Target: CRISPR-associated protein, from Bacteria. Its sequence, which may be one domain of the whole protein: MVRQVYSEMERCHSNKNTTWFVTRHAGAQEWAFDEGLKVDQVVDHLDTDEVKKGDIVIGSLPVNMVASLNEKGVRYFHLILQIPREMRGKHLSADRMRSFGARIEEYVVVKRTKKIVDNDINENFAR

Starting nanobody, numbered straight through from its first residue: QVQLVESGGGLVQAGGTLKLSCAASGSTSSIQLMAWYRQAPGKQRELVASISIIGPTDYADSVKGRFTISKDNAENTLYLRMNSLKPEDTAVYYCKARVHGRGGRYDYWGQGTQVTVSS

Nothing here was measured: the structures, and every effect on binding described below, come from a structure prediction model and are best read as reasonable guesses.

## Pro56 to Asp

Change: Pro56 to Asp, in CDR2. Predicted effect on the binder's hold on the target: tighter. In the starting design, Pro56 only packed against the target's Lys38. Asp56 kept that packing and added a side-chain hydrogen bond to the Lys38 backbone. Elsewhere, the binder's Ser52 came to rest on Gly36 and its Arg98 gained a hydrogen bond to the backbone of Asp34, while Gln32 lost its packing on Ile104. An acidic side chain probably suits a spot beside a basic lysine. Asp56 was carried forward, making this the working design.

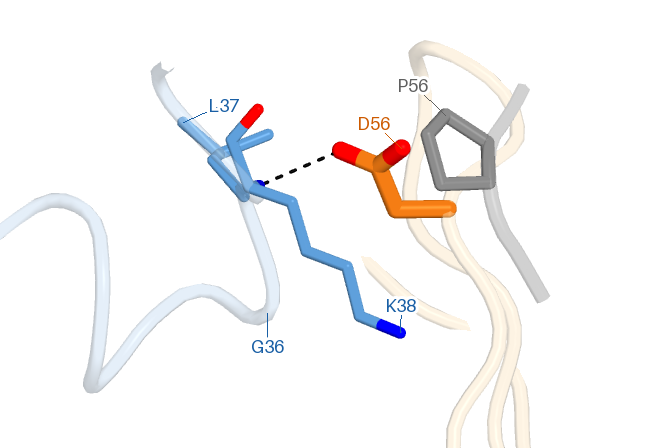
Pro56 to Asp in close-up, with the old side chain in gray, the new one in orange and the target's Gly36, Leu37 and Lys38 in blue. The close-ups each come from a single predicted structure, whose polar contacts are dashed; the discussion ignores those that don't recur across predictions.

## Asp58 to Pro

Predicted affinity for the Asp58 to Pro mutant went down. Asp58, also in CDR2, had formed a salt bridge with the target's Lys38. Pro58 made no lasting contact, and two neighbors suffered too: Thr57 lost its backbone hydrogen bond to Lys38, and Ser52 came away from Gly36. The likeliest reason is the loss of a negative charge facing a positive one. The working design kept Asp58.

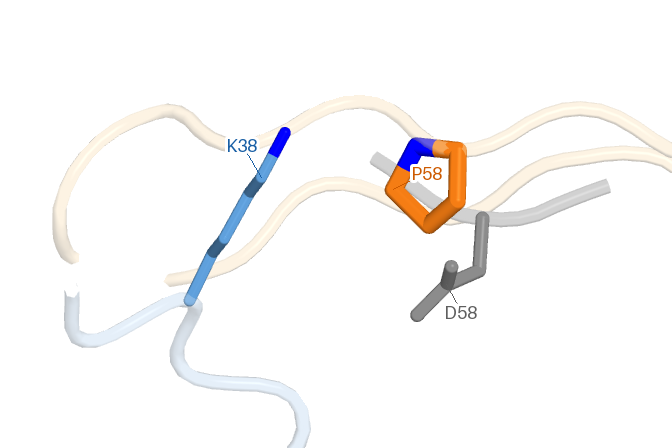
Asp58 to Pro, shown beside the target's Lys38.

## Asp56 to Thr, with Arg98 to His

The mutant with Asp56 to Thr and Arg98 to His showed poorer predicted binding. Thr56 still packed on the target's Lys38 and still reached its backbone with a side-chain hydrogen bond. The CDR3 substitution cost more contacts: Arg98 had bonded to the backbone of Asp34 and formed a salt bridge with Glu35, whereas His98 held on to neither. Thr57 also lost its backbone hydrogen bond to Lys38. The missing salt bridge may account for much of the decline, but the pair can't be separated here. Neither substitution was kept.

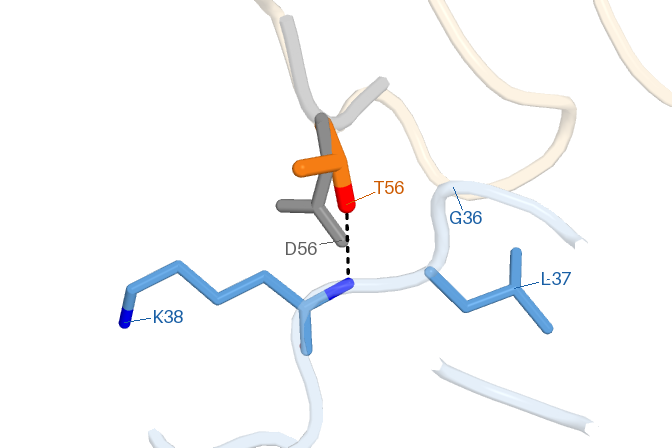
Asp56 to Thr, with the target's Gly36, Leu37 and Lys38.

## Leu33 to Ser, with Ile53 to Val

In this binder, Leu33 to Ser together with Ile53 to Val was predicted to reduce binding. Leu33, in CDR1, had touched the target's Glu35 and Gly36 only lightly, and Ser33 lost even that. In CDR2, Val53 packed on Ile104 just as Ile53 had. Further off, Arg98 lost its hydrogen bond to the backbone of Asp34, and Ser52 its packing on Gly36. The direct contacts changed too little to say which substitution mattered more. The working design stayed as it was.

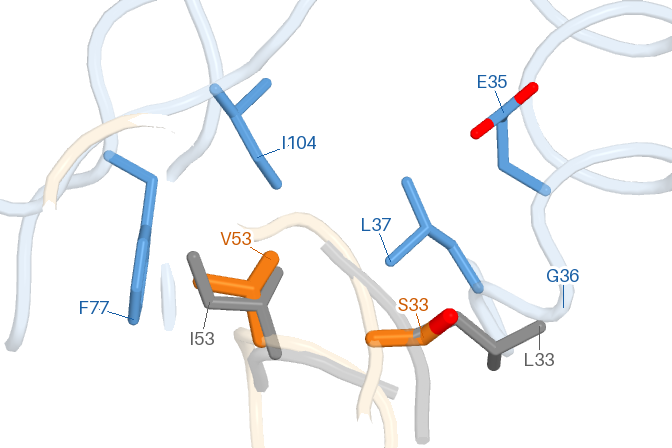
Leu33 to Ser and Ile53 to Val, with the target's Glu35, Gly36, Leu37, Phe77 and Ile104.

## Ile54 to Phe, with Arg105 to Lys

Change: Ile54 to Phe in CDR2 and Arg105 to Lys in CDR3. Predicted effect on the binder's hold on the target: much looser. Ile54 had sat on a greasy patch of the target made by Leu37, Ile56 and Phe77. Phe54 touched more of it, reaching Thr19, Ile58 and Ile104 as well, and its backbone bonded to Arg75. Yet Asp56 lost both its contacts with Lys38, and Lys105 only grazed Glu35, where Arg105 had formed a salt bridge. The larger ring may have fitted only at its neighbors' expense, though Lys105 could share the blame. Both were dropped.

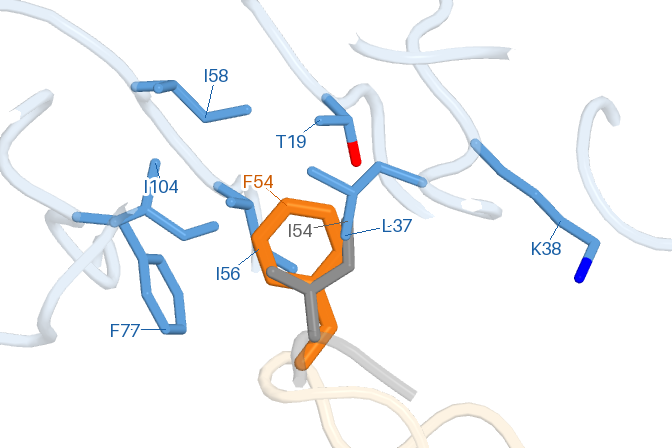
Ile54 to Phe, with the target's Thr19, Leu37, Lys38, Ile56, Ile58, Phe77 and Ile104.

## Arg98 to Glu

Predicted affinity for the Arg98 to Glu mutant went down. The binder's Arg98 had held two acidic residues of the target, through a hydrogen bond to the backbone of Asp34 and a salt bridge with Glu35. Glu98 made no lasting contact with either. With a single substitution at this position, the inference is fairly direct: a negative side chain is likely to be repelled by this acidic corner. Arg98 stayed.

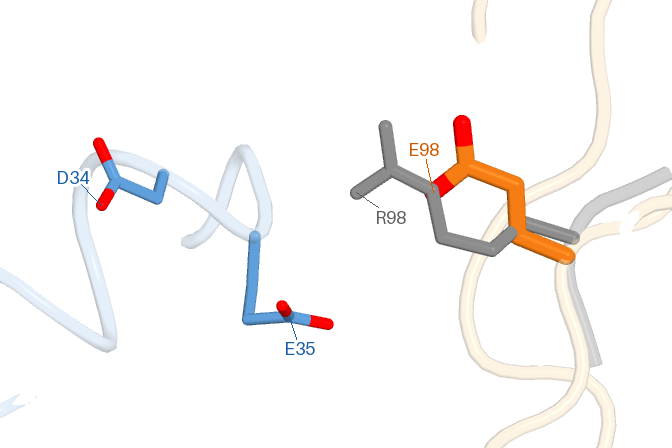
Arg98 to Glu, facing the target's Asp34 and Glu35.

## Leu33 to Phe, with Asp58 to Ser

The mutant with Leu33 to Phe and Asp58 to Ser showed poorer predicted binding. Phe33 packed properly on the target's Glu35 and Gly36, which Leu33 had merely brushed. Ser58, however, gave up the salt bridge with Lys38 and was left with slight contacts to Glu10 and Lys38. The uncharged serine probably cost more than the bigger ring gained, though the two were not tested apart. The working design was unchanged.

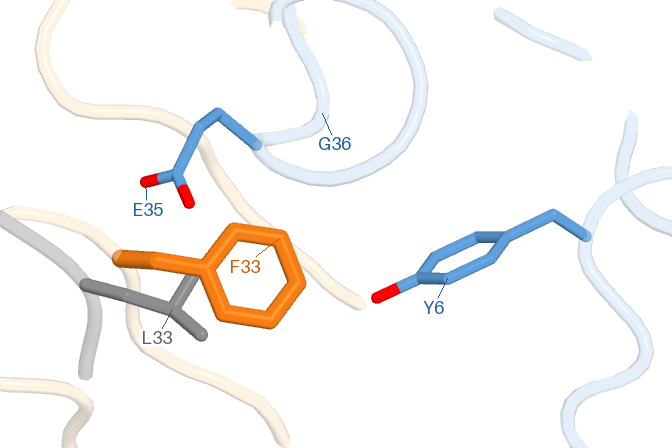
Leu33 to Phe, with the target's Tyr6, Glu35 and Gly36.

## Gln32 to Pro, with Arg105 to Glu

In this binder, Gln32 to Pro together with Arg105 to Glu was predicted to reduce binding sharply. Gln32, in CDR1, had packed on the target's Arg103 and used its side chain to bond to the backbone of Ile104. Pro32 just skimmed Glu35. Glu105 lost the salt bridge that Arg105 had made with Glu35, and the whole binder shifted on the target. Both substitutions removed a polar or charged partnership, so either could be responsible. Neither was adopted.

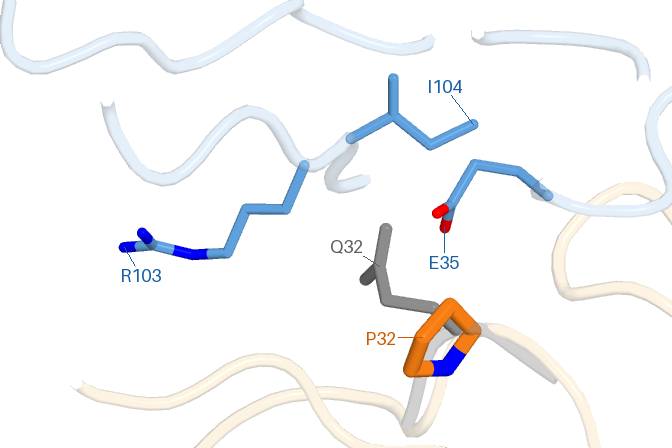
Gln32 to Pro, with the target's Glu35, Arg103 and Ile104.

## Gln32 to Leu

Change: Gln32 to Leu. Predicted effect on the binder's hold on the target: much looser. Leu32 touched Glu35 and Ile104 only faintly, losing the packing on Arg103 and the hydrogen bond to the Ile104 backbone. The binder shifted again. Some contacts appeared, including Arg102 to Gln82 and Ile53 against Phe77, but they did not rescue the prediction. Leucine is close to glutamine in size but its side chain cannot hydrogen bond, which is the probable reason. Gln32 remained.

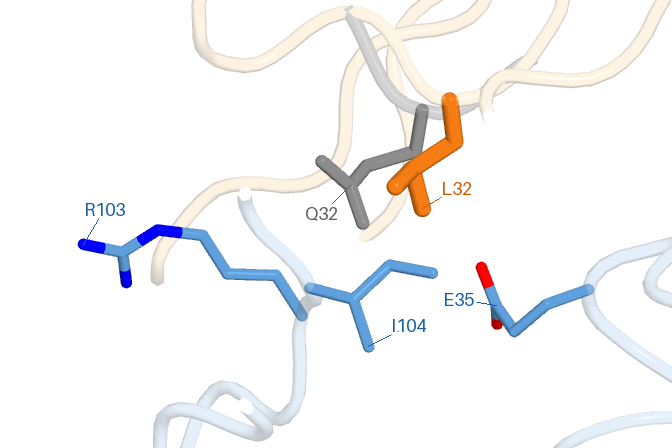
Gln32 to Leu, with the target's Glu35, Arg103 and Ile104.

## Leu33 to Gln, with Asp56 to Trp

Predicted affinity for the mutant with Leu33 to Gln and Asp56 to Trp went down. Trp56 still packed on the target's Lys38 but lost the hydrogen bond to its backbone, and Gln33 kept no steady contact. Thr57 lost its backbone bond to Lys38, and Arg98 its bond to the backbone of Asp34. A large, uncharged ring seems a poor stand-in for an acid beside Lys38, although Gln33 may have contributed. Asp56 and Leu33 were retained.

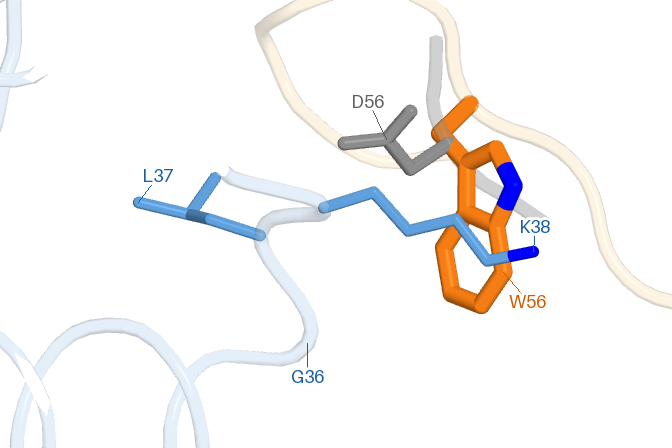
Asp56 to Trp, with the target's Gly36, Leu37 and Lys38.

## Gln32 to Asp, with Ile54 to Phe

The mutant with Gln32 to Asp and Ile54 to Phe showed far poorer predicted binding. The model could not settle on a reliable placement for this binder, so there are no new contacts to interpret. What stood to be lost is known: Gln32's hold on Arg103 and the Ile104 backbone, and Ile54's packing on Leu37, Ile56 and Phe77. Which substitution did the damage is unclear. The working design stood.

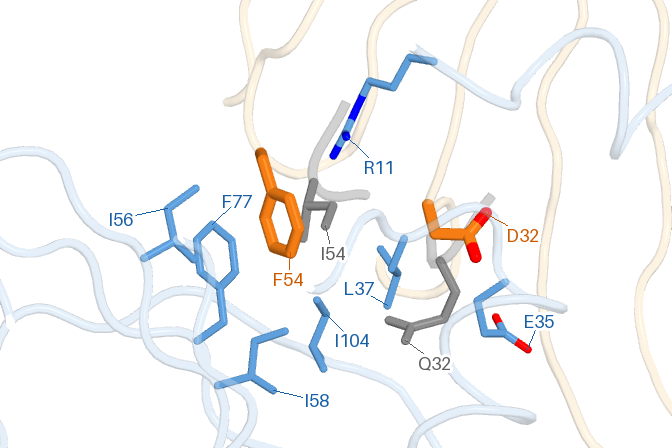
Gln32 to Asp and Ile54 to Phe, with the target's Arg11, Glu35, Leu37, Ile56, Ile58, Phe77 and Ile104.

## His100 to Ser, with Arg102 to Ser

In this binder, His100 to Ser together with Arg102 to Ser was predicted to boost binding. Both lie in CDR3. His100 had bonded to the target's Glu35 and packed on Glu35 and Arg103, while Ser100 made only light contact there and with Ala102. Arg102 had no steady partner, and Ser102 lightly met Gln82 and Ser99. The binder's Arg105 also gained packing on the target's Arg98. On balance, these contacts do not explain the gain. Both serines joined Asp56 in the working design.

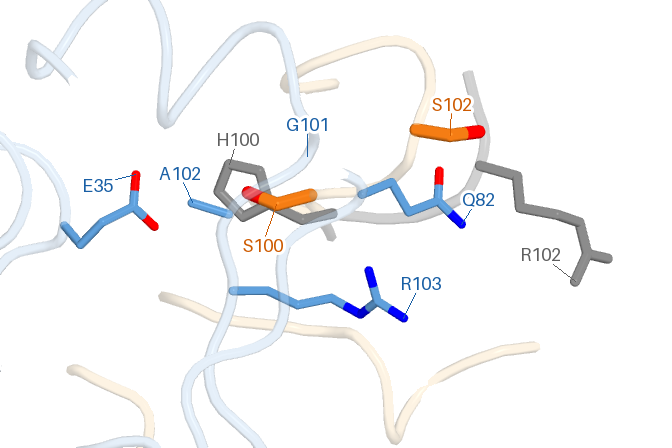
His100 to Ser and Arg102 to Ser, with the target's Glu35, Gln82, Gly101, Ala102 and Arg103.

## Ile53 to Tyr

Change: Ile53 to Tyr. Predicted effect on the binder's hold on the target: much looser. Ile53 had packed on the target's Ile104. With Tyr53, no trustworthy placement emerged, so its contacts cannot be read. Tyrosine is considerably larger than isoleucine, and lack of room is a plausible but unproven reason. Ile53 was kept.

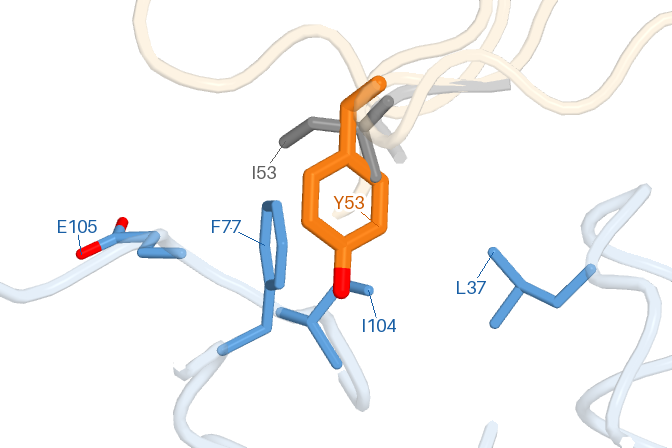
Ile53 to Tyr, laid onto the earlier design's pose, with the target's Leu37, Phe77, Ile104 and Glu105.

## Ile53 to Gln, with Arg105 to Lys

Predicted affinity for the mutant with Ile53 to Gln and Arg105 to Lys fell steeply. Again the model gave no dependable placement. The substitutions put at risk Ile53's packing on the target's Ile104 and Arg105's salt bridge with Glu35. Glutamine is polar where the partner is greasy, a likely mismatch. Lysine keeps the positive charge of arginine, but its own effect cannot be isolated. Neither went forward.

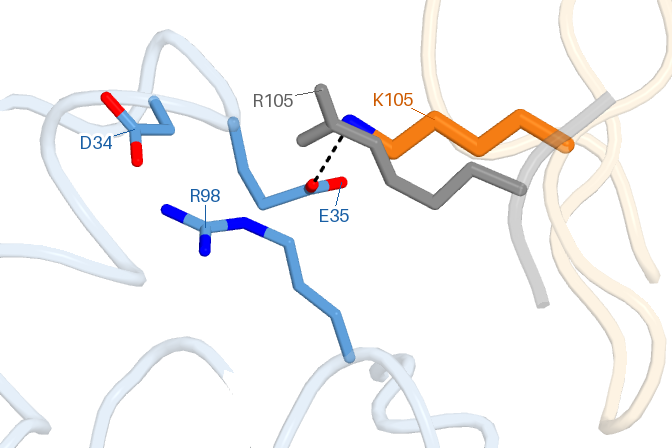
Arg105 to Lys, with the target's Asp34, Glu35 and Arg98.

## Gln32 to Tyr, with Arg98 to His

The mutant with Gln32 to Tyr and Arg98 to His showed far poorer predicted binding, once more without a reliable placement. Before the change, Gln32 held Arg103 and the backbone of Ile104, while the binder's Arg98 held Asp34 and Glu35. Changing both put two anchors at risk at once, and the result cannot be assigned to either. The working design kept Gln32 and Arg98.

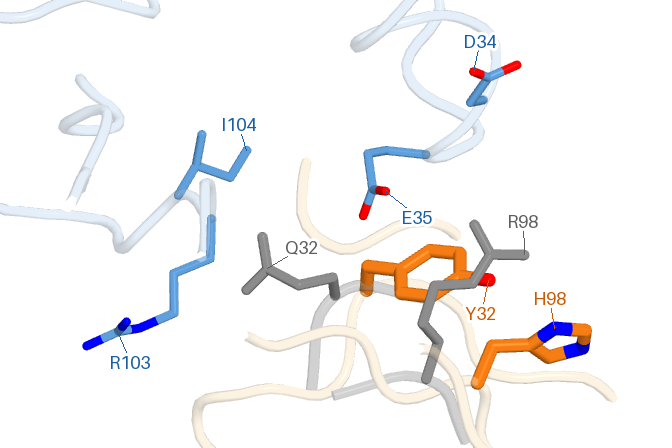
Gln32 to Tyr and Arg98 to His, with the target's Asp34, Glu35, Arg103 and Ile104.

## Ile53 to Pro, with Ser102 to Ala

In this binder, Ile53 to Pro together with Ser102 to Ala was predicted to boost binding. Pro53 still packed on the target's Ile104. The binder's Ala102 formed a backbone hydrogen bond to Gln82, where Ser102 had made only light contact. Nearby, Ser100 now bonded through its side chain to the backbone of the target's Ala102, and Arg105 added a salt bridge with Asp34. These extra polar contacts may underlie the gain, but the pair was not split. Pro53 and Ala102 entered the working design.

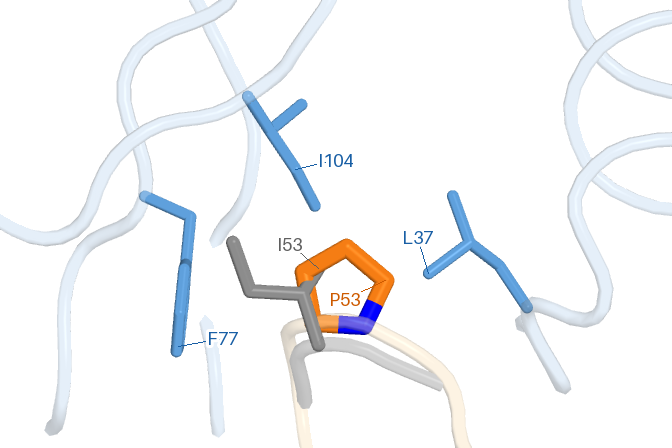
Ile53 to Pro, with the target's Leu37, Phe77 and Ile104.

## Leu33 to Gly

Change: Leu33 to Gly. Predicted effect on the binder's hold on the target: looser. Gly33 lost the light touch on the target's Glu35 and Gly36. Pro53 gained packing on Leu37, but Arg98 lost its salt bridge with Glu35. Removing the whole side chain may have disturbed the surroundings more than its few direct contacts suggest. Leu33 stayed.

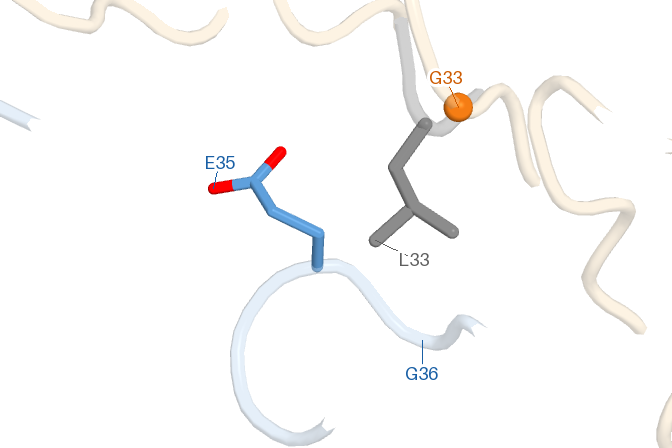
Leu33 to Gly, with the target's Glu35 and Gly36.

## Ser100 to Phe, with Gly103 to His

Predicted affinity for the mutant with Ser100 to Phe and Gly103 to His dropped sharply. Phe100 packed on the target's Gln82, Gly101 and Arg103 but lost Ser100's hydrogen bond to the backbone of Ala102. His103 found no steady contact, where Gly103 had lightly touched Ser99, and the binder's Ala102 lost its backbone bond to Gln82. Phenylalanine's side chain cannot replace the lost hydrogen bond, a likely part of the decline, though His103 may matter too. Neither was kept.

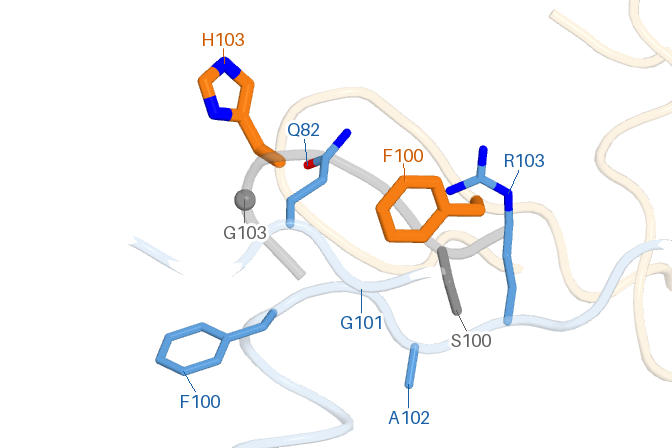
Ser100 to Phe and Gly103 to His, with the target's Gln82, Phe100, Gly101, Ala102 and Arg103.

## The final design

The best design overall was the one carrying Pro53, Asp56, Ser100 and Ala102, predicted to bind far better than the start: QVQLVESGGGLVQAGGTLKLSCAASGSTSSIQLMAWYRQAPGKQRELVASISPIGDTDYADSVKGRFTISKDNAENTLYLRMNSLKPEDTAVYYCKARVSGAGGRYDYWGQGTQVTVSS

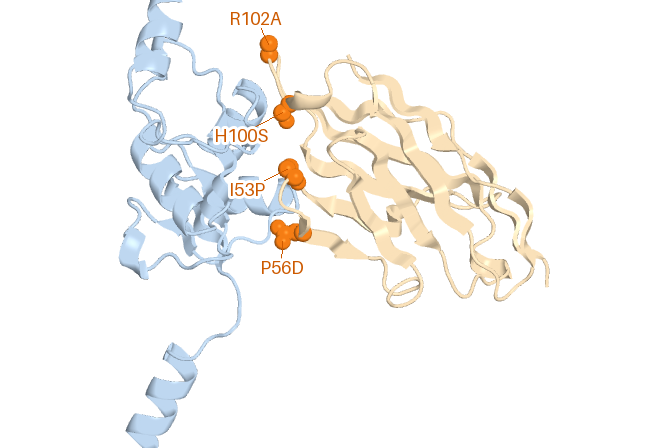
The whole final complex, with the target in pale blue, the binder in pale orange and the side chains that differ from the start as orange spheres.

## What this target wants from a binder

The predictions favor matching charge at two places. Beside the target's Lys38, they favor acids at binder positions 56 and 58. Asp56 helped on its own, and losing Asp58 hurt on its own. Facing the target's Asp34 and Glu35, they favor arginine at 98, where glutamate alone was harmful. Arginine at 105 looks valuable too, but its replacements were only ever tried alongside other substitutions.

Position 32 calls for glutamine, which packs on Arg103 and bonds to the Ile104 backbone. Leucine alone was badly predicted, and proline, aspartate and tyrosine fared no better in pairs.

Against the greasy surface, isoleucine at 54 is the safe choice, since both mutants with phenylalanine there did much worse, though each carried a second change. At 53, compact proline is favored next to Ile104, with the caveat that it arrived together with Ala102. Tyrosine alone did poorly there. Leu33 touches little, yet no replacement helped, and glycine alone hurt.

In CDR3, small residues at 100 and 102 are favored near Gln82 and Ala102, though each came as part of a pair. What to avoid, then, is acid facing Asp34 and Glu35, loss of the acids beside Lys38, and bulk added for its own sake: several larger side chains touched more of the target and were still predicted to bind worse.